Target, a globin domain-containing protein from Trichinellida: MSILKEHLEKIPINATNGGLFYKTFFTVAPPEYSKFFGMDKINPADVPGMTKFQLLGQDFLKQINKFVDCASNEDAFKKEIQQFVTNHKNYNVGPSELEKAEPAFMTFLESMTGVTPEQKTAWHGFFTKFMQAVTAC

Starting design, an 83-residue minibinder: SNNFDASKYNPAQKKIIKKILERQIEIVERKLPRIVKIMTERQAKGLDAEDDEETIAIEEEKNKLMFILDNLLHMLEAIKAPQ

The two are predicted to dock like this:
Amino acid sequence: MSILKEHLEKIPINATNGGLFYKTFFTVAPPEYSKFFGMDKINPADVPGMTKFQLLGQDFLKQINKFVDCASNEDAFKKEIQQFVTNHKNYNVGPSELEKAEPAFMTFLESMTGVTPEQKTAWHGFFTKFMQAVTAC
Amino acid sequence: SNNFDASKYNPAQKKIIKKILERQIEIVERKLPRIVKIMTERQAKGLDAEDDEETIAIEEEKNKLMFILDNLLHMLEAIKAPQ
């Protein structure tokens, strides 16, 4: 079992943790990102109580778990990345927007479980591989 | 799957379309609390197995609503964007 998978197992995939991820995202992301969600402003403190962010965040946690589950199998990982890119084709979300997810996710992990130096290195390697695969699509 | 082109509408049309989109987003968002409630209750009872028929049904409904919501939000942003 990978170091990344062991880390993720400490964070249940549910609506509560999904909302907490998006609270962290809006705390660290540029304020204009609220417009991608149809809102002029978002107060991060309100986010955990908003059902759309609870569901979006739960789906984000599901998706990152899927990527980690196939990270050691190059063909499966590329297939999962291709499917992810295809499913988000209608979004104005590119590599630069995806790069901002890494800091938010790492801040979230730190707040939920703490992050050891080994875990930090492993996550950085994962996000580097992820971004390379997305860009190659 | 959505080939929405906001640039073909004049400002008066955009104002009307914006209002319609905002109403549709509200309607979809009002359906989400029931989804979260069901998922949360089933998780607490250990009834949320992935191959369970009721789990599959609620996930499919959630996915449909979230897909519609995402499309509406993309269209709304496109209508609001400067030319």
């Amino acid at each position: 079992m990978s170091i990344l998978k062991e880390h993720l197992e400490k964070i249940p995939i549910n609506a509560t943790n999904g909302g907490l991820f998006y609270k962290t995202f809006f705390t660290v992301a540029p304020p204009e990102y609220s417009k991608f969600f149809g809102m002029d402003k978002i107060n991060p403190a309100d986010v955990p109580g908003m059902t759309k962010f609870q569901l979006l965040g739960q789906d984000f946690l599901k998706q990152i778990n899927k990527f980690v589950d196939c990270a050691s199998n190059e063909d499966a990982f590329k297939k999962e990345i291709q499917q992810f890119v295809t499913n988000h084709k209608n979004y104005n979300v590119g590599p630069s927007e995806l790069e901002k997810a890494e800091p938010a996710f790492m801040t979230f992990l730190e707040s939920m479980t703490g992050v050891t130096p080994e875990q930090k290195t492993a996550w950085h390697g994962f996000f580097t591989k992820f971004m390379q695969a997305v860009t190659a699509c | 799957s959505n080939n929405f082109d906001a640039s073909k509408y004049n400002p008066a049309q955009k104002k009307i379309i914006k209002k319609i989109l905002e109403r549709q987003i509200e309607i979809v968002e009002r359906k989400l609390p029931r989804i979260v409630k069901i998922m949360t209750e089933r998780q607490a009872k250990g009834l949320d197995a992935e191959d369970d028929e009721e789990t599959i049904a609620i996930e499919e409904e959630k996915n449909k609503l979230m897909f519609i919501l995402d499309n509406l939000l993309h269209m709304l942003e496109a209508i609001k964007a400067p030319q």

The site includes a helical stretch of the target bearing Thr51, Lys52, Leu55, Leu56, Asp59 and Lys62. It also takes in the target's Lys35 to Asp40 segment and loops around Ile13 and Tyr91. The binder faces it with two helices. All structures and binding effects described here come from computation, not experiment. Each variant is compared with its parent, the best design up to that point, and every replacement is in the binder.

## Variant 1: position 39

The first variant has leucine in place of Met39, a first-helix residue that grazes target Leu55 and Gln58. Predicted affinity falls sharply, and the complex cannot be modelled with confidence. Such light contacts do not explain so large a loss, though the shorter, branched leucine may fit the space less well.

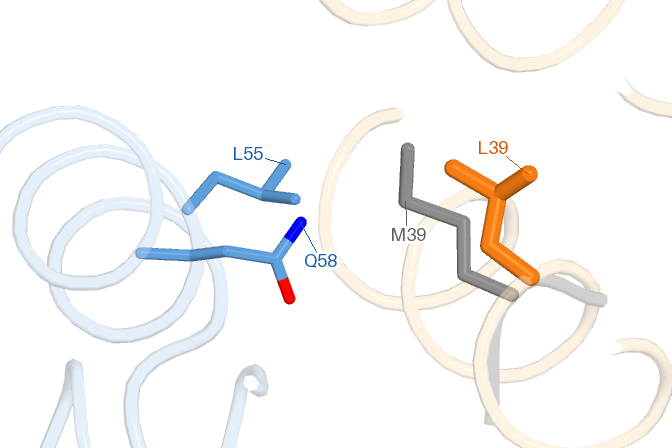
Leucine in place of Met39, overlaid on the parent's pose near target Leu55 and Gln58, with the old side chain gray, the new one orange and target residues blue. The close-ups each come from a single predicted structure, whose polar contacts are dashed; the text follows the consensus of the predictions, so the two can differ.

## Variant 2: position 62

Histidine goes in place of Lys62, which lies on the second helix, packs against target Leu55 and forms a salt bridge with target Asp59. The replacement is expected to hurt badly, and no reliable pose emerges. Histidine is shorter and mostly uncharged, so it probably cannot sustain the salt bridge.

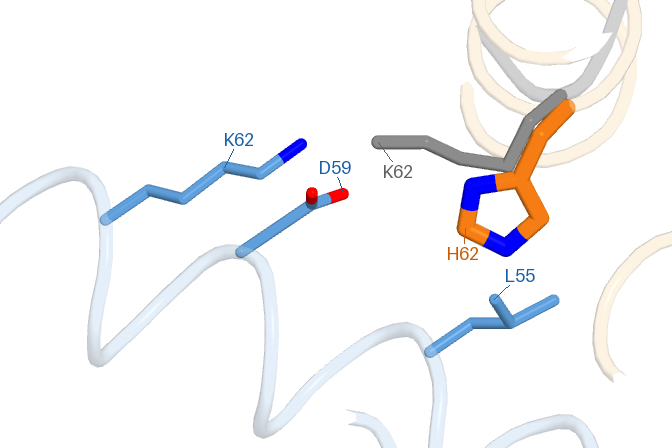
Histidine in place of Lys62, overlaid on the parent's pose with target Leu55, Asp59 and Lys62.

## Variant 3: positions 32 and 36

This variant combines asparagine in place of Leu32 with tyrosine in place of Val36. Both original residues lean on target Leu55 from the first helix, with Leu32 also meeting target Lys52 and Val36 target Thr51. Predicted binding is greatly reduced, and the binder's placement becomes uncertain. A polar amide on a nonpolar patch or crowding by the large ring could be responsible.

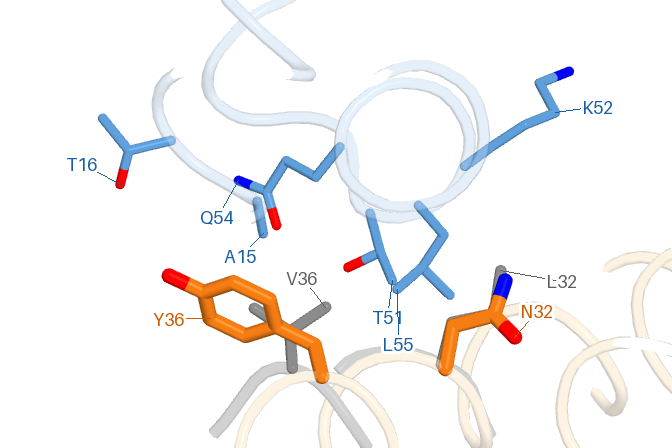
Asparagine in place of Leu32 and tyrosine in place of Val36, with target Ala15, Thr16, Thr51, Lys52, Gln54 and Leu55.

## Variant 4: position 32

Isoleucine in place of Leu32 is the only change, again at the contact with target Lys52 and Leu55. Predicted affinity falls steeply, with no dependable model of the complex. The two residues are isomers, so hydrophobicity alone appears insufficient. Isoleucine branches next to the backbone, which may spoil the fit.

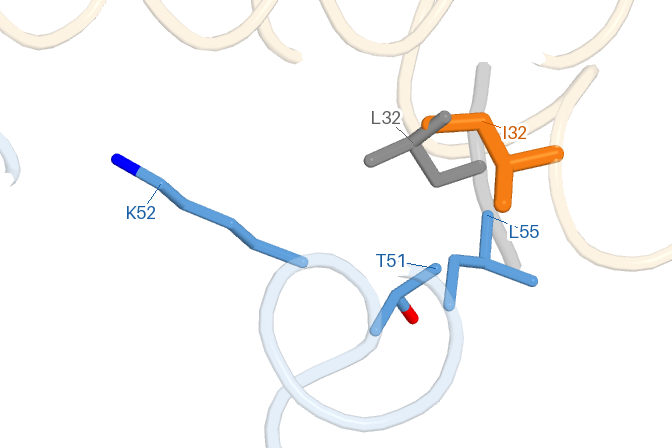
Isoleucine in place of Leu32, with target Thr51, Lys52 and Leu55.

## Variant 5: position 66

Glutamine is introduced in place of Met66, which rests on target Leu55 and Leu56. This is expected to reduce affinity severely, and the model no longer settles on a binding mode. Glutamine has similar length, but its amide would likely lose water without finding hydrogen-bond partners on the two leucines.

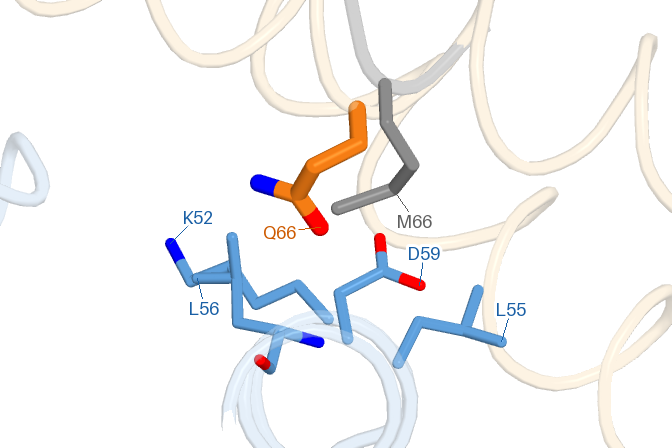
Glutamine in place of Met66, overlaid on the parent's pose with target Lys52, Leu55, Leu56 and Asp59.

## Variant 6: positions 29 and 80

Here glutamine stands in place of Glu29 and tyrosine in place of Lys80. The original residues form salt bridges with target Lys52 and Asp40, respectively. Predicted binding is much reduced, and no trustworthy pose remains. Removing both charge pairs is a plausible cause, but their separate contributions are unknown.

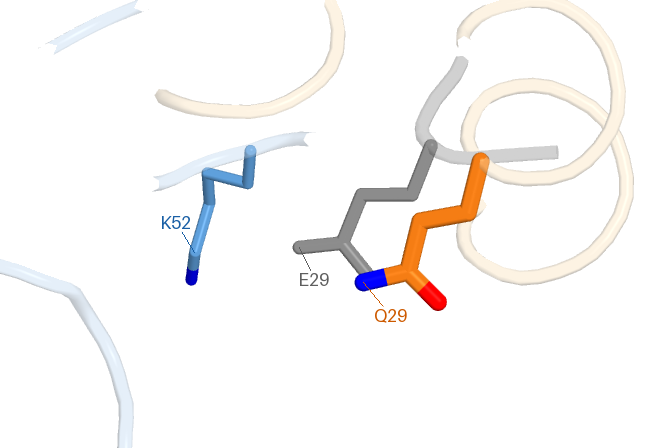
Glutamine in place of Glu29, with target Lys52.

## Variant 7: position 36

The variant carries serine in place of Val36, which contacts target Thr51 and Leu55. Predicted binding is essentially unchanged, and the parent is retained. Serine only brushes target Ala15, Thr51, Gln54 and Leu55. The valine's packing therefore seems dispensable, at least when a small residue succeeds it.

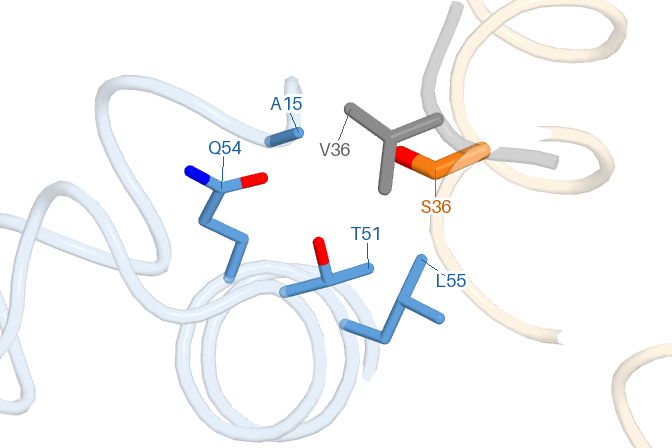
Serine in place of Val36, with target Ala15, Thr51, Gln54 and Leu55.

## Variant 8: positions 32 and 33

Methionine in place of Leu32 accompanies alanine in place of Pro33. The leucine touches target Lys52 and Leu55, and the proline sits against target Thr51. Predicted affinity rises, and this variant becomes the parent.

Met32 reaches all three target residues, while Ala33 keeps only faint contact with target Thr51. The pose shifts: binder Leu73 gains target Gly38 and Lys52, and binder His74 also meets that glycine. The salt bridge from binder Glu29 is lost, as is packing of Val36 on target Thr51 and Asp70 on target Tyr91. Methionine's flexibility or relief of the proline's strain on the helix could explain the gain.

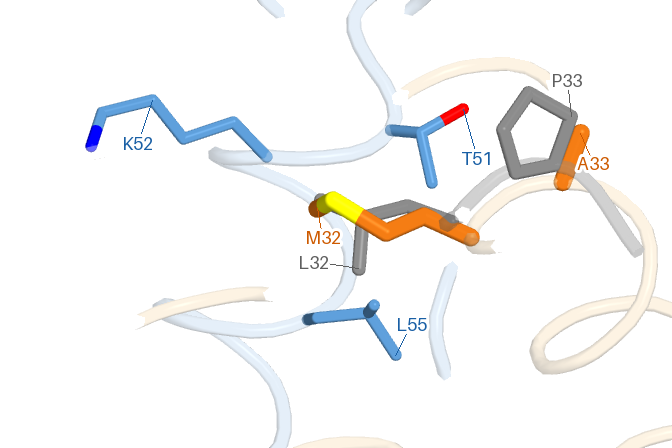
Methionine in place of Leu32 and alanine in place of Pro33, with target Thr51, Lys52 and Leu55.

## Variant 9: positions 39 and 70

Leucine in place of Met39 is now paired with glycine in place of Asp70. The methionine lightly touches target Leu55, Gln58 and Lys62, and the aspartate skims target Phe36, Lys52 and Tyr91. Together they are expected to hurt considerably.

Leu39 stays in marginal contact and Gly70 has no stable partner. Binder His74 loses its packing on target Gly38, and binder Glu77 its hold on target Asp40. Glycine may loosen the helix, but Leu39 alone was already unfavorable in the starting design.

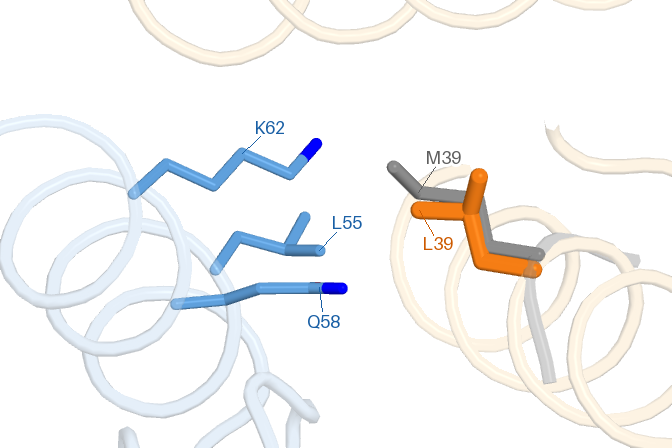
Leucine in place of Met39, with target Leu55, Gln58 and Lys62.

## Variant 10: positions 32 and 67

This variant has leucine in place of Met32 and leucine in place of Phe67. The methionine spans target Thr51, Lys52 and Leu55, whereas the phenylalanine makes no consistent target contact. Predicted binding is improved, and both replacements are carried forward.

Leu32 packs only against target Leu55. Leu67 and binder Asp70 meet target Tyr91, binder Met66 extends to target Lys52, and the two Lys62 residues, one on each chain, are no longer close. Better seating of the second helix may contribute, though neither replacement can be credited alone.

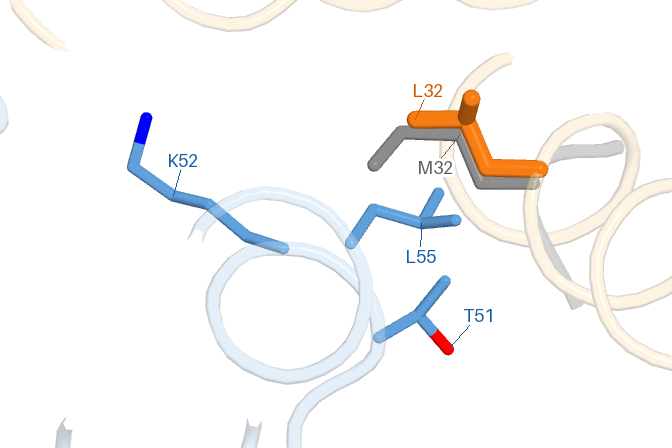
Leucine in place of Met32, with target Thr51, Lys52 and Leu55.

## Variant 11: positions 32 and 77

Histidine in place of Leu32 is tested with serine in place of Glu77. The leucine contacts target Leu55. The glutamate lies along target Gly38, Met39 and Asp40, hydrogen-bonding to the backbone of the last. Predicted affinity falls a long way, and the pose is unresolved. A polar ring may suit target Leu55 poorly, and serine may be too short to cover the loop.

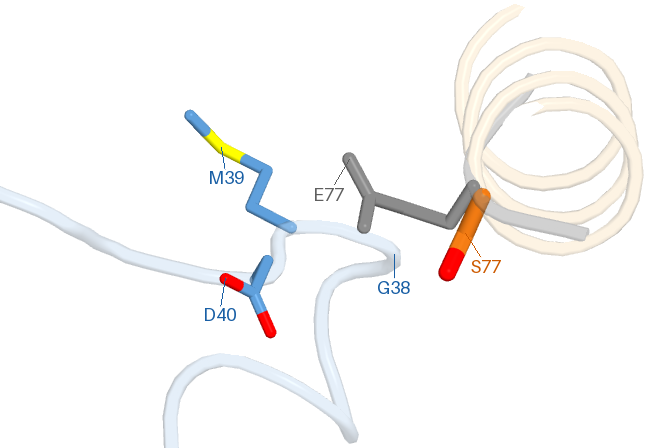
Serine in place of Glu77, overlaid on the parent's pose with target Gly38, Met39 and Asp40.

## Variant 12: positions 63 and 67

The replacements are aspartate in place of Asn63, which just reaches target Asp59, and phenylalanine in place of Leu67, which packs against target Tyr91. Predicted affinity holds about level, so the parent stays. Asp63 puts a negative charge near target Asp59, and Phe67 loses the tyrosine contact. Neither seems to matter much, which cautions against attributing the gain in variant 10 to Leu67.

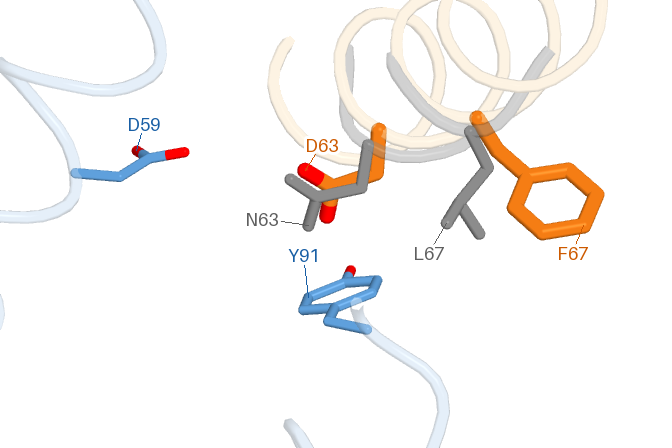
Aspartate in place of Asn63 and phenylalanine in place of Leu67, with target Asp59 and Tyr91.

## Variant 13: positions 43 and 73

Serine in place of Gln43 comes with lysine in place of Leu73. The glutamine hydrogen-bonds to the backbone of target Ile13, and the leucine nestles against target Gly38 and Lys52. The pair is expected to reduce affinity drastically and yields no credible pose. Serine is probably too short for the hydrogen bond, and lysine would bring a positive charge toward target Lys52. Either could suffice.

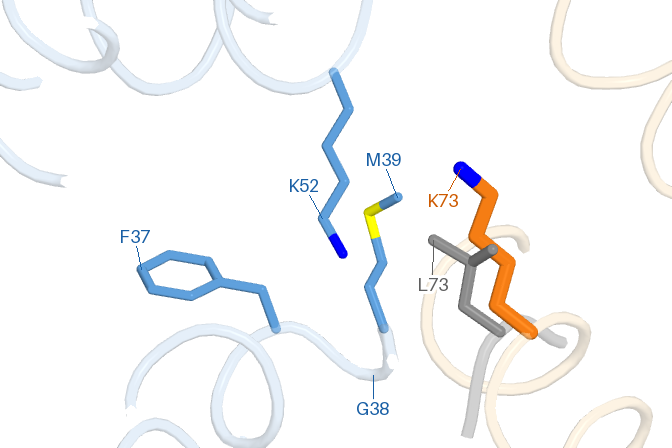
Lysine in place of Leu73, with target Phe37, Gly38, Met39 and Lys52.

## Variant 14: position 50

Tyrosine is used in place of Glu50, a loop residue in glancing contact with target Lys66. Predicted binding is reduced. The tyrosine finds no lasting partner, although binder Asp70 gains a salt bridge with target Lys52. The glutamate may have offered a loose attraction to target Lys66.

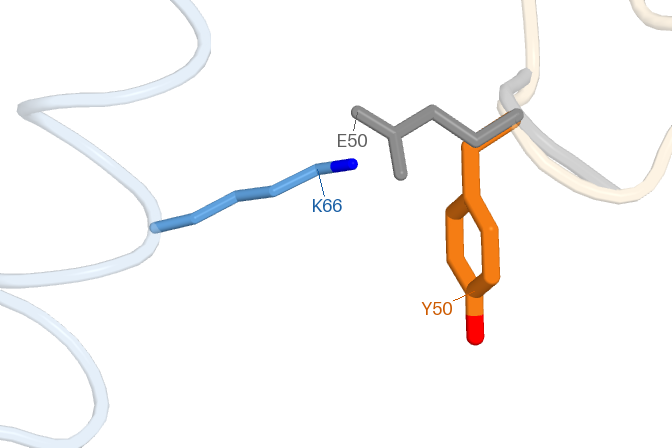
Tyrosine in place of Glu50, with target Lys66.

## Variant 15: positions 50 and 74

This variant puts proline in place of Glu50, near target Lys66, and serine in place of His74. The histidine hydrogen-bonds to the backbone of target Lys35 and packs against target Phe37 and Gly38. Predicted affinity falls markedly.

Neither new residue engages the target consistently. Binder Leu67 and Asp70 lose target Tyr91, and binder Leu73 loses target Gly38. The histidine may help position this helix, but the loop replacement could share the blame.

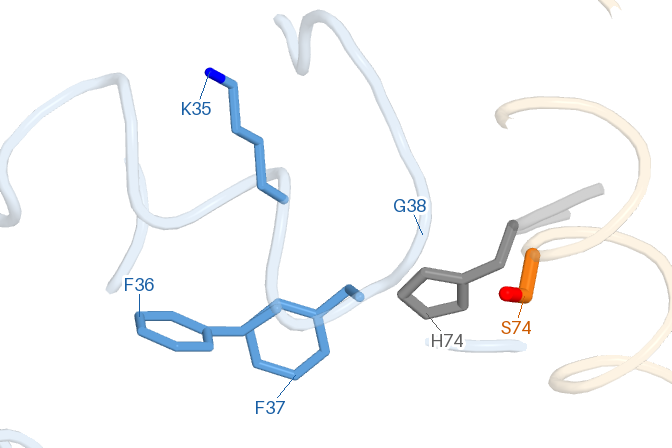
Serine in place of His74, with target Lys35, Phe36, Phe37 and Gly38.

## Variant 16: position 77

Leucine appears in place of Glu77, which runs along target Gly38 to Asp40 and hydrogen-bonds to that aspartate's backbone, close to its negative charge. The replacement is expected to enhance affinity, and the variant becomes the parent.

Leu77 packs against target Lys35, Gly38 and Asp40. The hydrogen bond is gone, as is binder Asp70's packing on target Tyr91. Removing the charge repulsion while keeping enough bulk to cover the loop likely outweighs these losses.

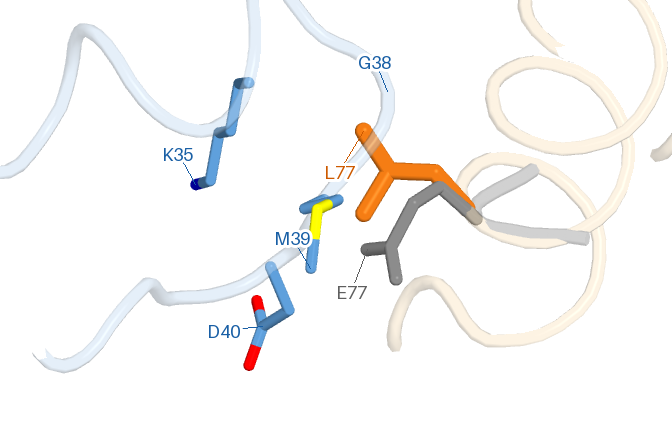
Leucine in place of Glu77, with target Lys35, Gly38, Met39 and Asp40.

## Variant 17: position 62

Arginine goes in place of Lys62, the partner of target Leu55 and Asp59. This is expected to hurt. Arginine keeps both the packing and the salt bridge and adds a hydrogen bond to the backbone of target Leu55, so the contacts do not account for the decline. Its broader tip may be harder to accommodate.

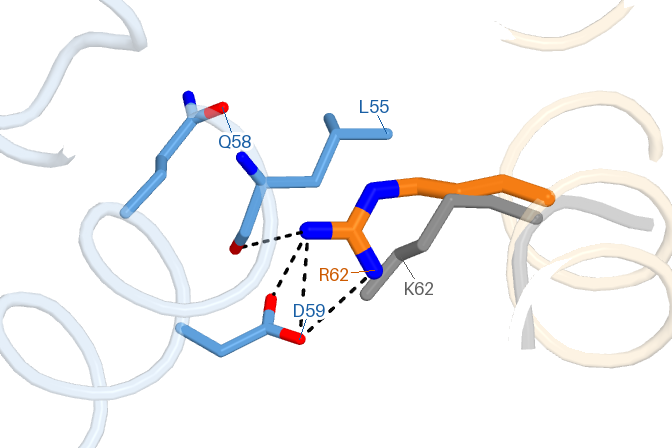
Arginine in place of Lys62, with target Leu55, Gln58 and Asp59.

## Variant 18: positions 63 and 74

Valine in place of Asn63 is combined with threonine in place of His74. The asparagine grazes target Asp59 and Tyr91. The histidine hydrogen-bonds to the backbones of target Lys35 and Phe36 and rests on target Phe37 and Gly38. Predicted affinity falls.

Val63 only skims target Tyr91 and Thr74 target Gly38, although binder Met39 now packs against target Leu55. Losing the histidine's interactions is a likely factor, but both new residues are also relatively poor helix formers.

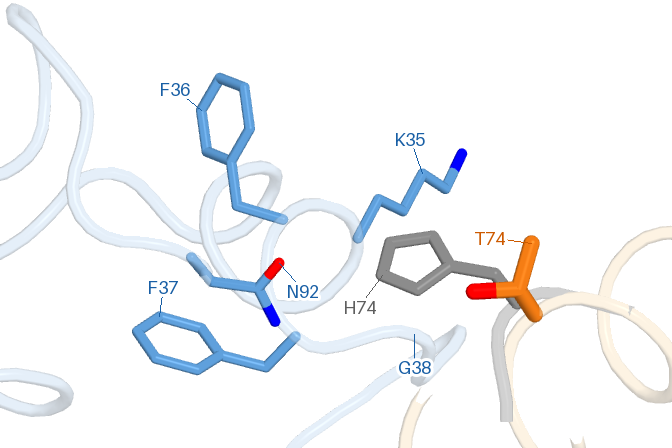
Threonine in place of His74, with target Lys35, Phe36, Phe37, Gly38 and Asn92.

## The final design

The best design is variant 16: SNNFDASKYNPAQKKIIKKILERQIEIVERKLARIVKIMTERQAKGLDAEDDEETIAIEEEKNKLMLILDNLLHMLLAIKAPQ

It differs from the start by alanine in place of Pro33, leucine in place of Phe67 and leucine in place of Glu77. Its predicted binding is greatly improved over the starting design, and its interface is modelled with confidence.

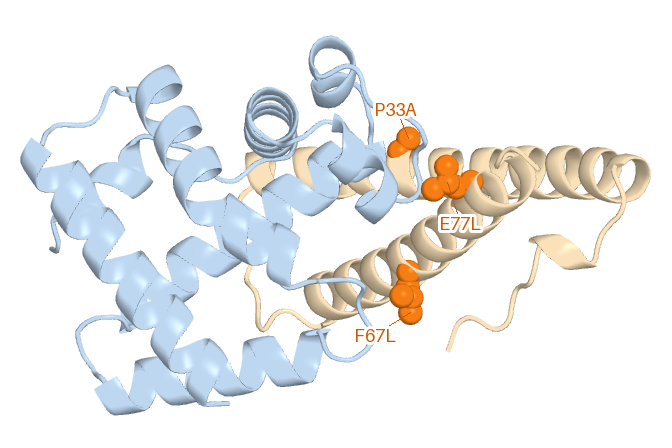
The whole final complex, with the target pale blue, the binder pale orange and side chains that differ from the start as orange spheres.

## What the target favors

The predictions favor nonpolar packing around target Leu55, Leu56 and the stem of Lys52, supplied by binder Leu32, Met66, Leu69 and Leu73. Shape matters: position 32 accepts leucine or, alongside Ala33, methionine, but not isoleucine. Position 36 tolerates a small polar residue, while position 39 prefers methionine to leucine. Opposite target Asp59, binder position 62 does best with lysine.

Along the target's Lys35 to Asp40 segment, the predictions favor an uncharged leucine at binder position 77 and histidine at 74 for backbone hydrogen bonds. They also support keeping binder Gln43, which reaches the backbone of target Ile13, although positions 43, 73 and 74 were changed only in combination with others. Binder Glu50 is preferred to tyrosine near target Lys66, and binder Glu59 pairs with target Lys62 but was never varied.

The predictions argue against polar residues on the target's leucine patch, a negative charge beside target Asp40, and shortening side chains that reach the target's backbone. Even conservative replacements, or ones that add a hydrogen bond, can lower predicted affinity at this site.